The target is a DUF4911 domain-containing protein from Syntrophomonadaceae, possibly just one domain of it.

Target sequence: MINITGEIYVKINPQNIDILTKFIEAYDNLGIVSTVDRSCGLVVIRGTVDTYPELMDILKNLPFEVEFQ

Starting nanobody (VHH), numbered sequentially along the chain: QVQLVESGGGLVQAGDSLTLSCAASGRTSSLYSMGWFRQHPGKEREFVASILKLLDFTYYADSVKGRFTISRDDVKNMVYLQMNSLKPEDTAVYYCAALDKRFFPVKEEKYDYWGQGTQVTVSS

Predicted complex (target, then binder):
Amino acid sequence: MINITGEIYVKINPQNIDILTKFIEAYDNLGIVSTVDRSCGLVVIRGTVDTYPELMDILKNLPFEVEFQ
Amino acid sequence: QVQLVESGGGLVQAGDSLTLSCAASGRTSSLYSMGWFRQHPGKEREFVASILKLLDFTYYADSVKGRFTISRDDVKNMVYLQMNSLKPEDTAVYYCAALDKRFFPVKEEKYDYWGQGTQVTVSS
Repeated sequence: MINITGEIYVKINPQNIDILTKFIEAYDNLGIVSTVDRSCGLVVIRGTVDTYPELMDILKNLPFEVEFQ
Repeated sequence: QVQLVESGGGLVQAGDSLTLSCAASGRTSSLYSMGWFRQHPGKEREFVASILKLLDFTYYADSVKGRFTISRDDVKNMVYLQMNSLKPEDTAVYYCAALDKRFFPVKEEKYDYWGQGTQVTVSS
């Protein structure tokens, strides 16, 4: 199901929040990462309808586990 | 087409240092990630380290963190693996790998281009 808002919620190990943020935001106009709850590793990645498929592919191919919400 | 050629392997003593090099040729401008894998005798290849082309962003396997350093020279199309404090457990064939997608994976099946491998043997 495509997320119409372009938001992707994930849970990751909190120690990986900074690396995730750096990786996603290194690519111009791909998406923006915001921390929802640092203690449980909940973050949201905000893209667009256009960037959502690439964001999903990237999130599935990171060097650490990502739990989609 | 991309070609990767490793060099710098050899026989060393425990505690020694060694630098591996990977020369990339062909359509190298499209490569986003490059990295190193190694294969111990009788085992599957395992991830060692990776580096992004456009950023000095690096990632290391826990077993080598603090001892190995990956680096690159984009002008020469080279990637290096500086291996310090070598242990007999580091004995393996080391492979250079590359990927032309905006991924940063640790799984070997995600990498499209591979070198032939270079043997590193660490004696005790």

All structures and binding outcomes here are computational estimates, and none has been measured.

## Mutant 1: F57W

Binder F57 sits in CDR2. Its contacts are unknown, since the starting design has no reliable pose. F57W is predicted to improve binding, and this mutant becomes the running best. W57 lies against target I19, F23, P63 and F64, a hydrophobic patch that the larger indole ring probably covers more fully.

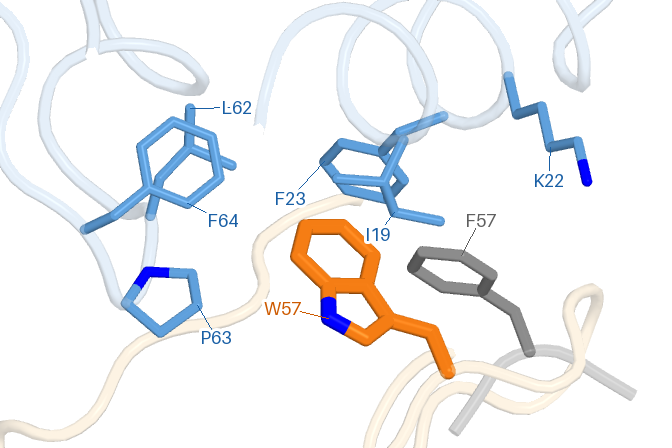
F57W, with the old side chain in gray, the new one in orange, and target residues including I19, F23, P63 and F64 in blue. Each close-up shows one of several predicted models, with close polar atoms joined by dashes; only those that persist from model to model count as bonds in the text.

## Mutant 2: F103L

In CDR3, binder F103 rests against target D57, I58 and N61. With F103L, predicted affinity rises, so the edit joins W57 in the running best. Leucine touches the same residues. The contacts do not explain the gain, though an aliphatic side chain may fit beside I58 more easily than a rigid ring.

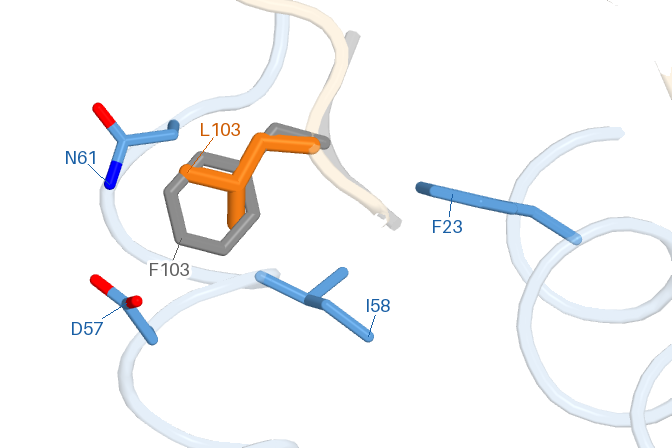
F103L beside target D57, I58 and N61.

## Mutant 3: K110H

Binder K110, also in CDR3, leans on target N61. K110H is expected to hurt and is not kept. Histidine maintains the contact and adds a hydrogen bond to N61, but binder L103 loses touch with that residue and binder F104 loses its backbone hydrogen bond to it. The new bond seems a poor trade for the loop's existing hold.

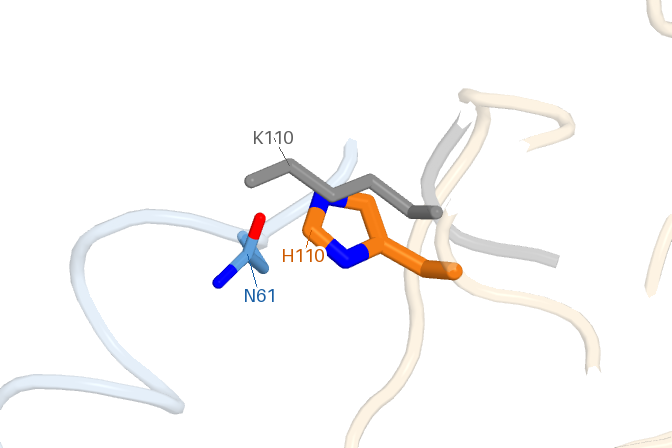
K110H beside target N61.

## Mutant 4: Y59W and F104G

Binder Y59 in CDR2 contacts target P63 and hydrogen-bonds to its backbone. Binder F104 in CDR3 also touches P63, while its main chain bonds to that of target N61. The pair Y59W and F104G is predicted to be strongly deleterious. No reliable pose emerges. Tryptophan lacks the hydroxyl, and glycine removes a ring and loosens the loop, but their effects cannot be separated.

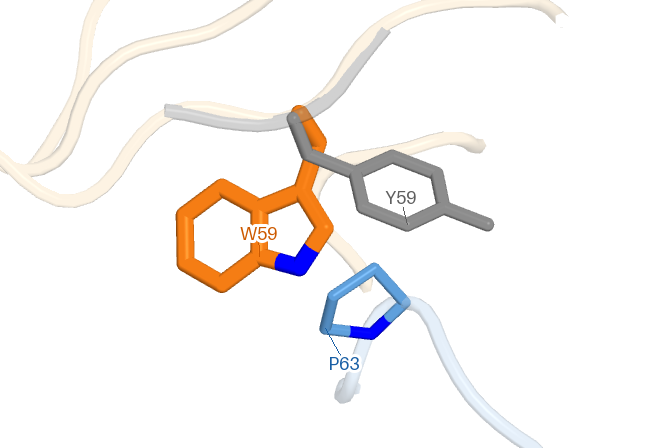
Y59W near target P63, with the mutant laid onto the earlier design's pose.

## Mutant 5: L54G

The CDR2 residue L54 lies against target A26 and Y27. The calculation disfavors L54G. Glycine makes no lasting contact with the target, and neighboring binder L55 loses target K22. A side chain here probably both covers the end of the target helix and helps position the loop.

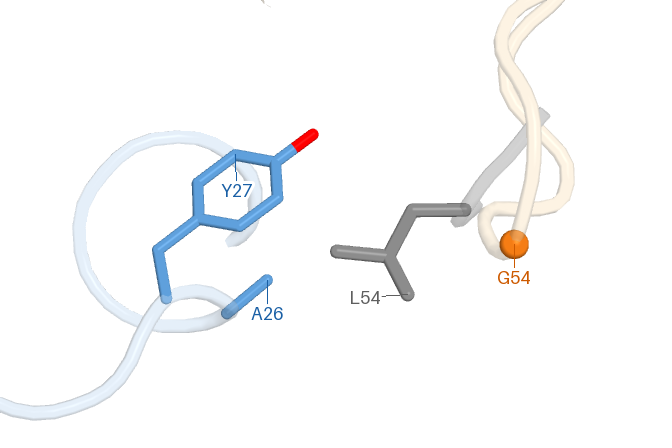
L54G beside target A26 and Y27.

## Mutant 6: L103H and F104H

Binder L103 touches target D57, I58 and N61, and binder F104 pairs with the N61 backbone while resting on target P63. With L103H and F104H together, predicted affinity falls sharply. The complex can no longer be modelled with confidence. Polar imidazoles may be poor partners for I58 and P63, though either edit could be responsible.

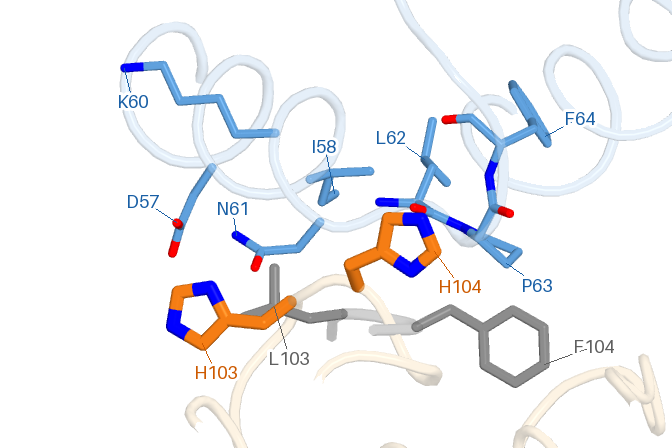
L103H and F104H near target D57, I58, N61 and P63, with the mutant laid onto the earlier design's pose.

## Mutant 7: F104W

Here binder F104, with its backbone bond to target N61 and its ring on P63, changes alone. F104W is predicted to impair binding. Tryptophan preserves both interactions, but binder W57 shifts from target P63 and F64 toward K22, and binder L55 loses K22. The larger ring likely crowds CDR2 away from its place beside P63.

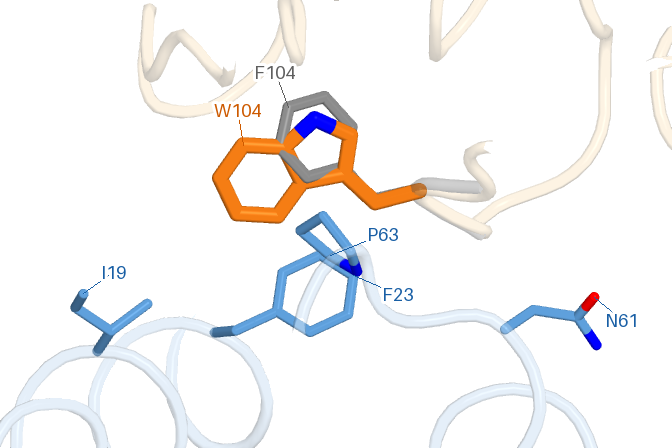
F104W with target I19, F23, N61 and P63.

## Mutant 8: R102Y and L103E

In CDR3, binder R102 lies along target Y27 and forms a salt bridge with target E54. Binder L103 contacts target D57, I58 and N61. Combining R102Y and L103E is expected to hurt badly. There is no dependable pose. Removing a positive charge and adding a negative one beside two target acids plausibly creates repulsion, but neither edit is isolated.

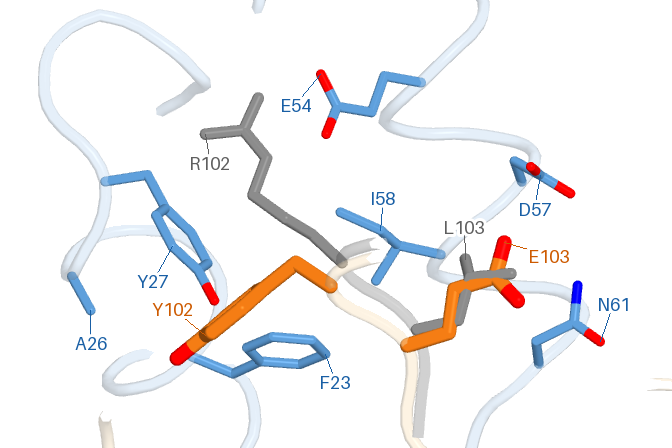
R102Y and L103E near target Y27, E54, D57 and I58, with the mutant laid onto the earlier design's pose.

## Mutant 9: Y59V

Binder Y59 touches target P63 and donates a hydrogen bond to its backbone. Y59V is predicted to be roughly neutral, and the running best keeps tyrosine. Valine still reaches P63 without the hydrogen bond, which suggests that nonpolar contact matters more here than the hydroxyl does.

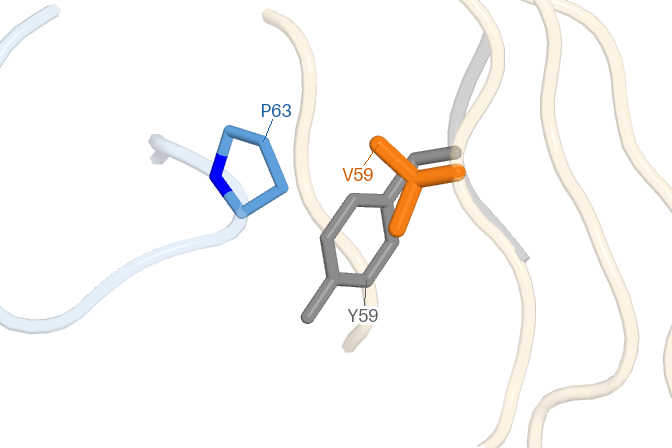
Y59V beside target P63.

## Mutant 10: L55G

Binder L55, in CDR2, rests on target K22 and F23. L55G is strongly disfavored by the calculation. Glycine has no stable contact with the target, and binder W57 moves toward K22, giving up target P63 and F64. Binder K110 gains a hydrogen bond to target N61, which does not compensate. The side chain at 55 appears to cover F23 and keep W57 in place.

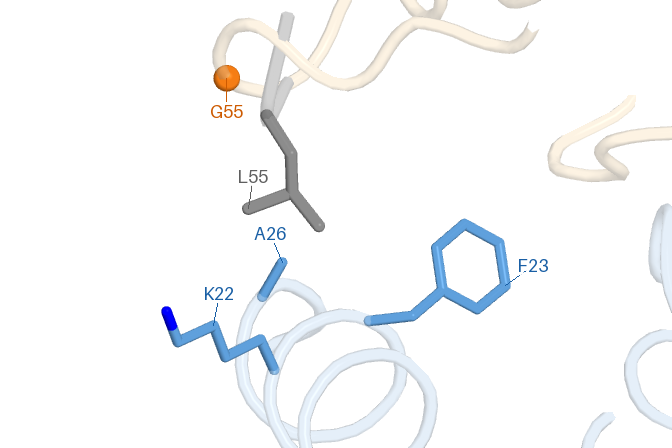
L55G with target K22, F23 and A26.

## Mutant 11: Y59R

The edit Y59R replaces the binder tyrosine that contacts target P63 and bonds to its backbone. Predicted affinity drops steeply. The mutant yields no trustworthy pose. Since valine is tolerated, the missing hydroxyl is an unlikely cause. More probably, a long, charged side chain is a poor match for the nonpolar surface around P63.

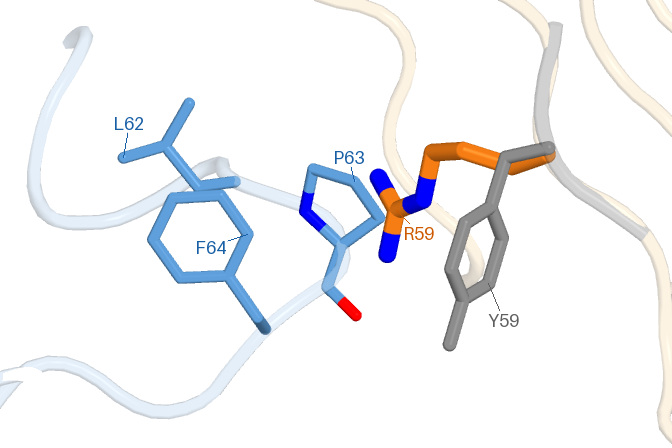
Y59R near target L62, P63 and F64, with the mutant laid onto the earlier design's pose.

## Mutant 12: L54I and P105R

Binder L54 contacts target A26 and Y27, while binder P105 in CDR3 only grazes target N61. Together, L54I and P105R are predicted to impair binding severely. The model settles on no reliable pose. Proline may shape the loop despite its scant contact, although this mutant alone cannot distinguish the two edits.

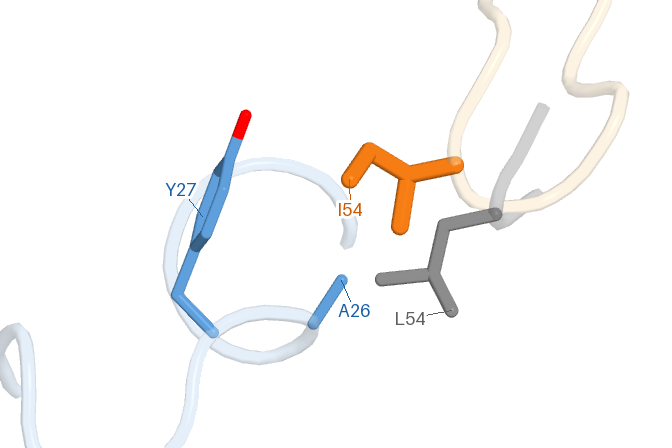
L54I beside target A26 and Y27.

## Mutant 13: L103R

Binder L103 sits against target D57, I58 and N61. L103R is predicted to be deleterious. Arginine forms a salt bridge with D57 and retains N61, but leaves I58. Elsewhere, binder K110 gains a hydrogen bond to N61 and binder L54 loses target A26. Hydrophobic contact with I58 seems to be worth more than the added charge pair.

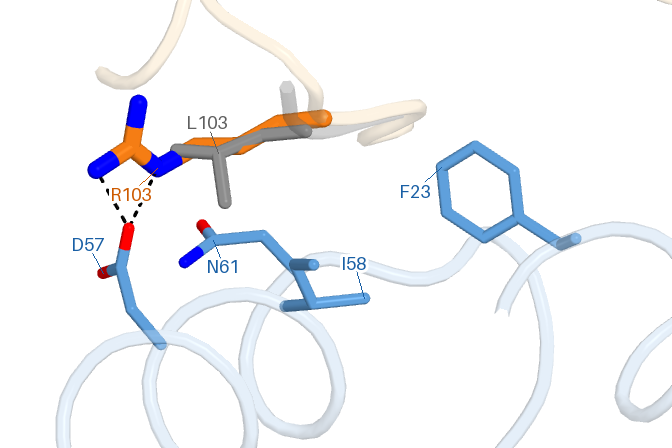
L103R beside target D57, I58 and N61.

## Mutant 14: R102M

Binder R102 lies on target Y27 and pairs with target E54. R102M is expected to hurt considerably. Methionine touches target F23 and Y27, and its backbone hydrogen-bonds to Y27. However, the salt bridge is gone, and binder L54 loses both target A26 and Y27. The lost charge pair and the disturbed CDR2 contacts probably each contribute.

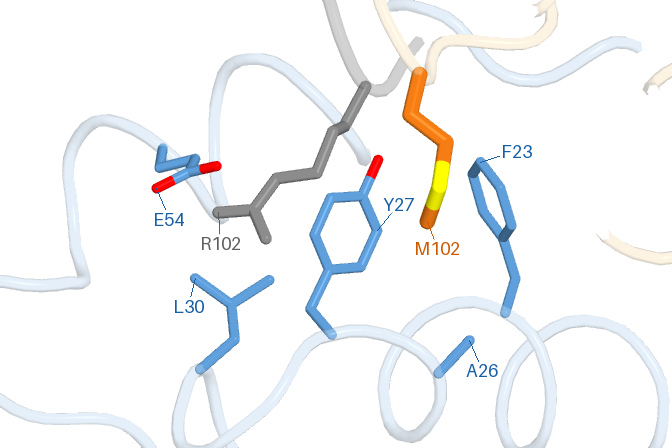
R102M with target F23, A26, Y27 and E54.

## Mutant 15: R102L

R102L replaces the same binder arginine, the partner of target Y27 and E54. Predicted affinity falls, though less than with methionine. Leucine stays on Y27, and no contacts are lost elsewhere. This points more directly to the salt bridge as valuable, and suggests that methionine pays an additional price for disturbing CDR2.

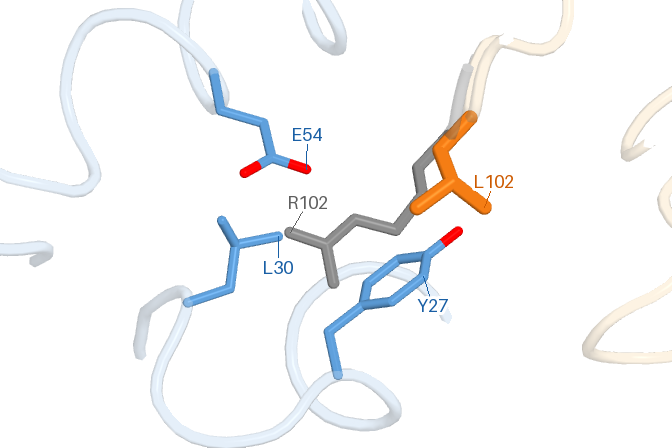
R102L with target Y27, L30 and E54.

## Mutant 16: L52K

Binder L52, in CDR2, contacts target F23. The calculation heavily disfavors L52K. No credible pose remains. Lysine would likely have to bury its charge against the aromatic ring, in a spot where leucine provides a hydrophobic partner.

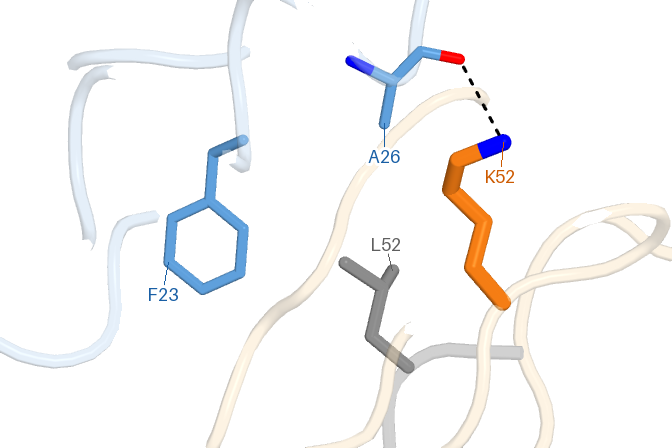
L52K near target F23 and A26, with the mutant laid onto the earlier design's pose.

## Mutant 17: L54I

L54I now appears on its own, replacing the binder leucine that touches target A26 and Y27. Predicted affinity is essentially unchanged, and the edit is not carried forward. Isoleucine makes the same contacts, so the position seems to tolerate different branching. By inference, P105R is the likelier cause of the loss in mutant 12.

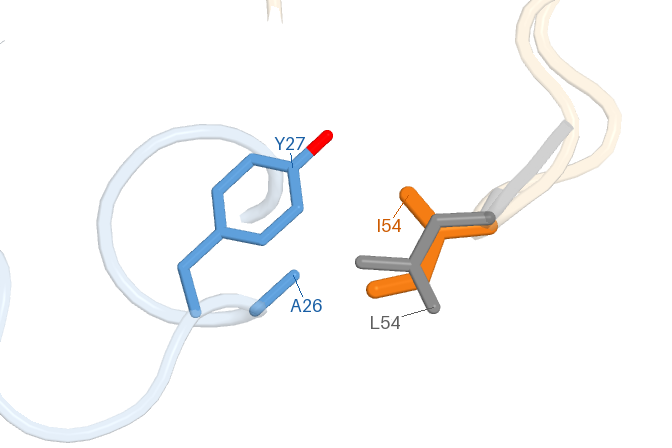
L54I beside target A26 and Y27.

## Mutant 18: L54K and L55I

Binder L54 lies on target A26 and Y27, and binder L55 on target K22 and F23. The combination of L54K and L55I is predicted to be strongly beneficial and becomes the running best. Both new residues retain their predecessors' partners, so the contacts leave the gain unexplained. Lysine may lay its carbon chain on Y27 with its charge exposed, and isoleucine may fit F23 more snugly, but neither edit can be credited alone.

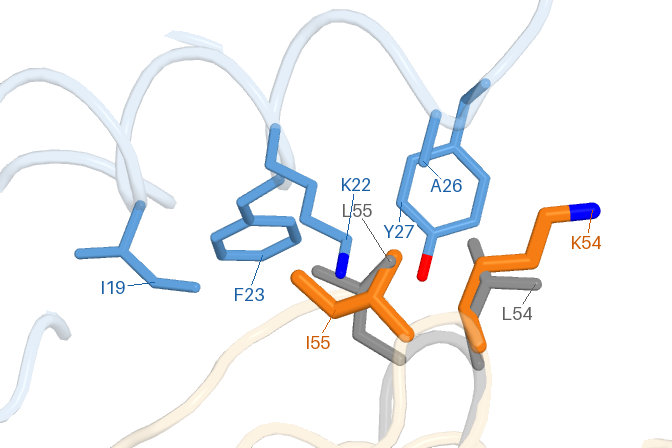
L54K and L55I with target K22, F23, A26 and Y27.

## Mutant 19: L52T

Binder L52 rests against target F23. L52T is expected to hurt, so leucine stays. Threonine still touches F23, but being smaller and more polar, it probably covers the ring less well. Together with the lysine result, this suggests a need for hydrophobic bulk here.

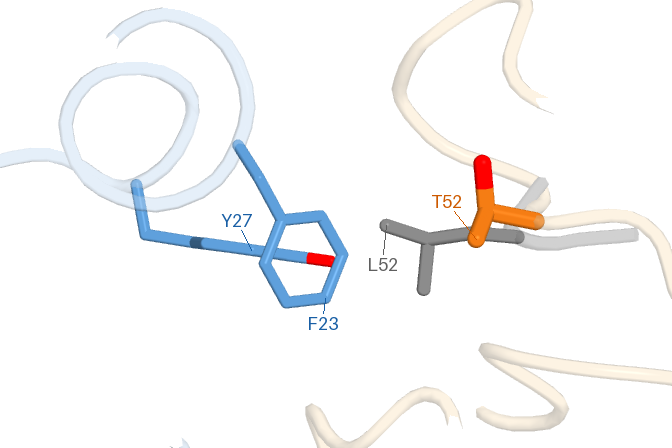
L52T with target F23 and Y27.

## Final design

The best design overall is mutant 18, which carries L54K, L55I, F57W and F103L. It has a confidently modelled interface and is predicted to bind far better than the starting nanobody.

Final sequence: QVQLVESGGGLVQAGDSLTLSCAASGRTSSLYSMGWFRQHPGKEREFVASILKKIDWTYYADSVKGRFTISRDDVKNMVYLQMNSLKPEDTAVYYCAALDKRLFPVKEEKYDYWGQGTQVTVSS

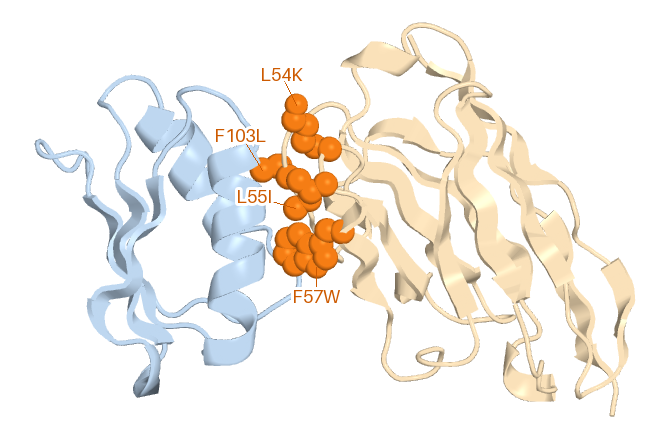
The final complex, with the target in pale blue, the binder in pale orange, and side chains that differ from the start as orange spheres.

## What this target wants

The predictions favor hydrophobic coverage of target F23 and its surroundings by CDR2. That means leucine at binder position 52, a branched aliphatic residue at 55, and tryptophan at 57, which in the final model spans target I19, F23, L62, P63 and F64. Position 54 needs a side chain that reaches target A26 and Y27, and the favored combination is K54 with I55. At 59, either tyrosine or valine serves against target P63.

In CDR3, the calculations favor R102 for its salt bridge to target E54, L103 against target I58, and F104 on target P63 with its backbone bonded to target N61. Binder K110 is preferred to histidine beside N61, and P105 is probably worth keeping. Binder Y32 in CDR1 and V106 in CDR3 touch target Y27 and P63, respectively, but are untested.

The predictions argue against glycine at binder positions 54 or 55, the charged side chains tried at 52, 59 and 103, threonine at 52, a larger ring at 104, and loss of the arginine at 102. They also disfavor gaining a hydrogen bond or salt bridge at the expense of existing packing.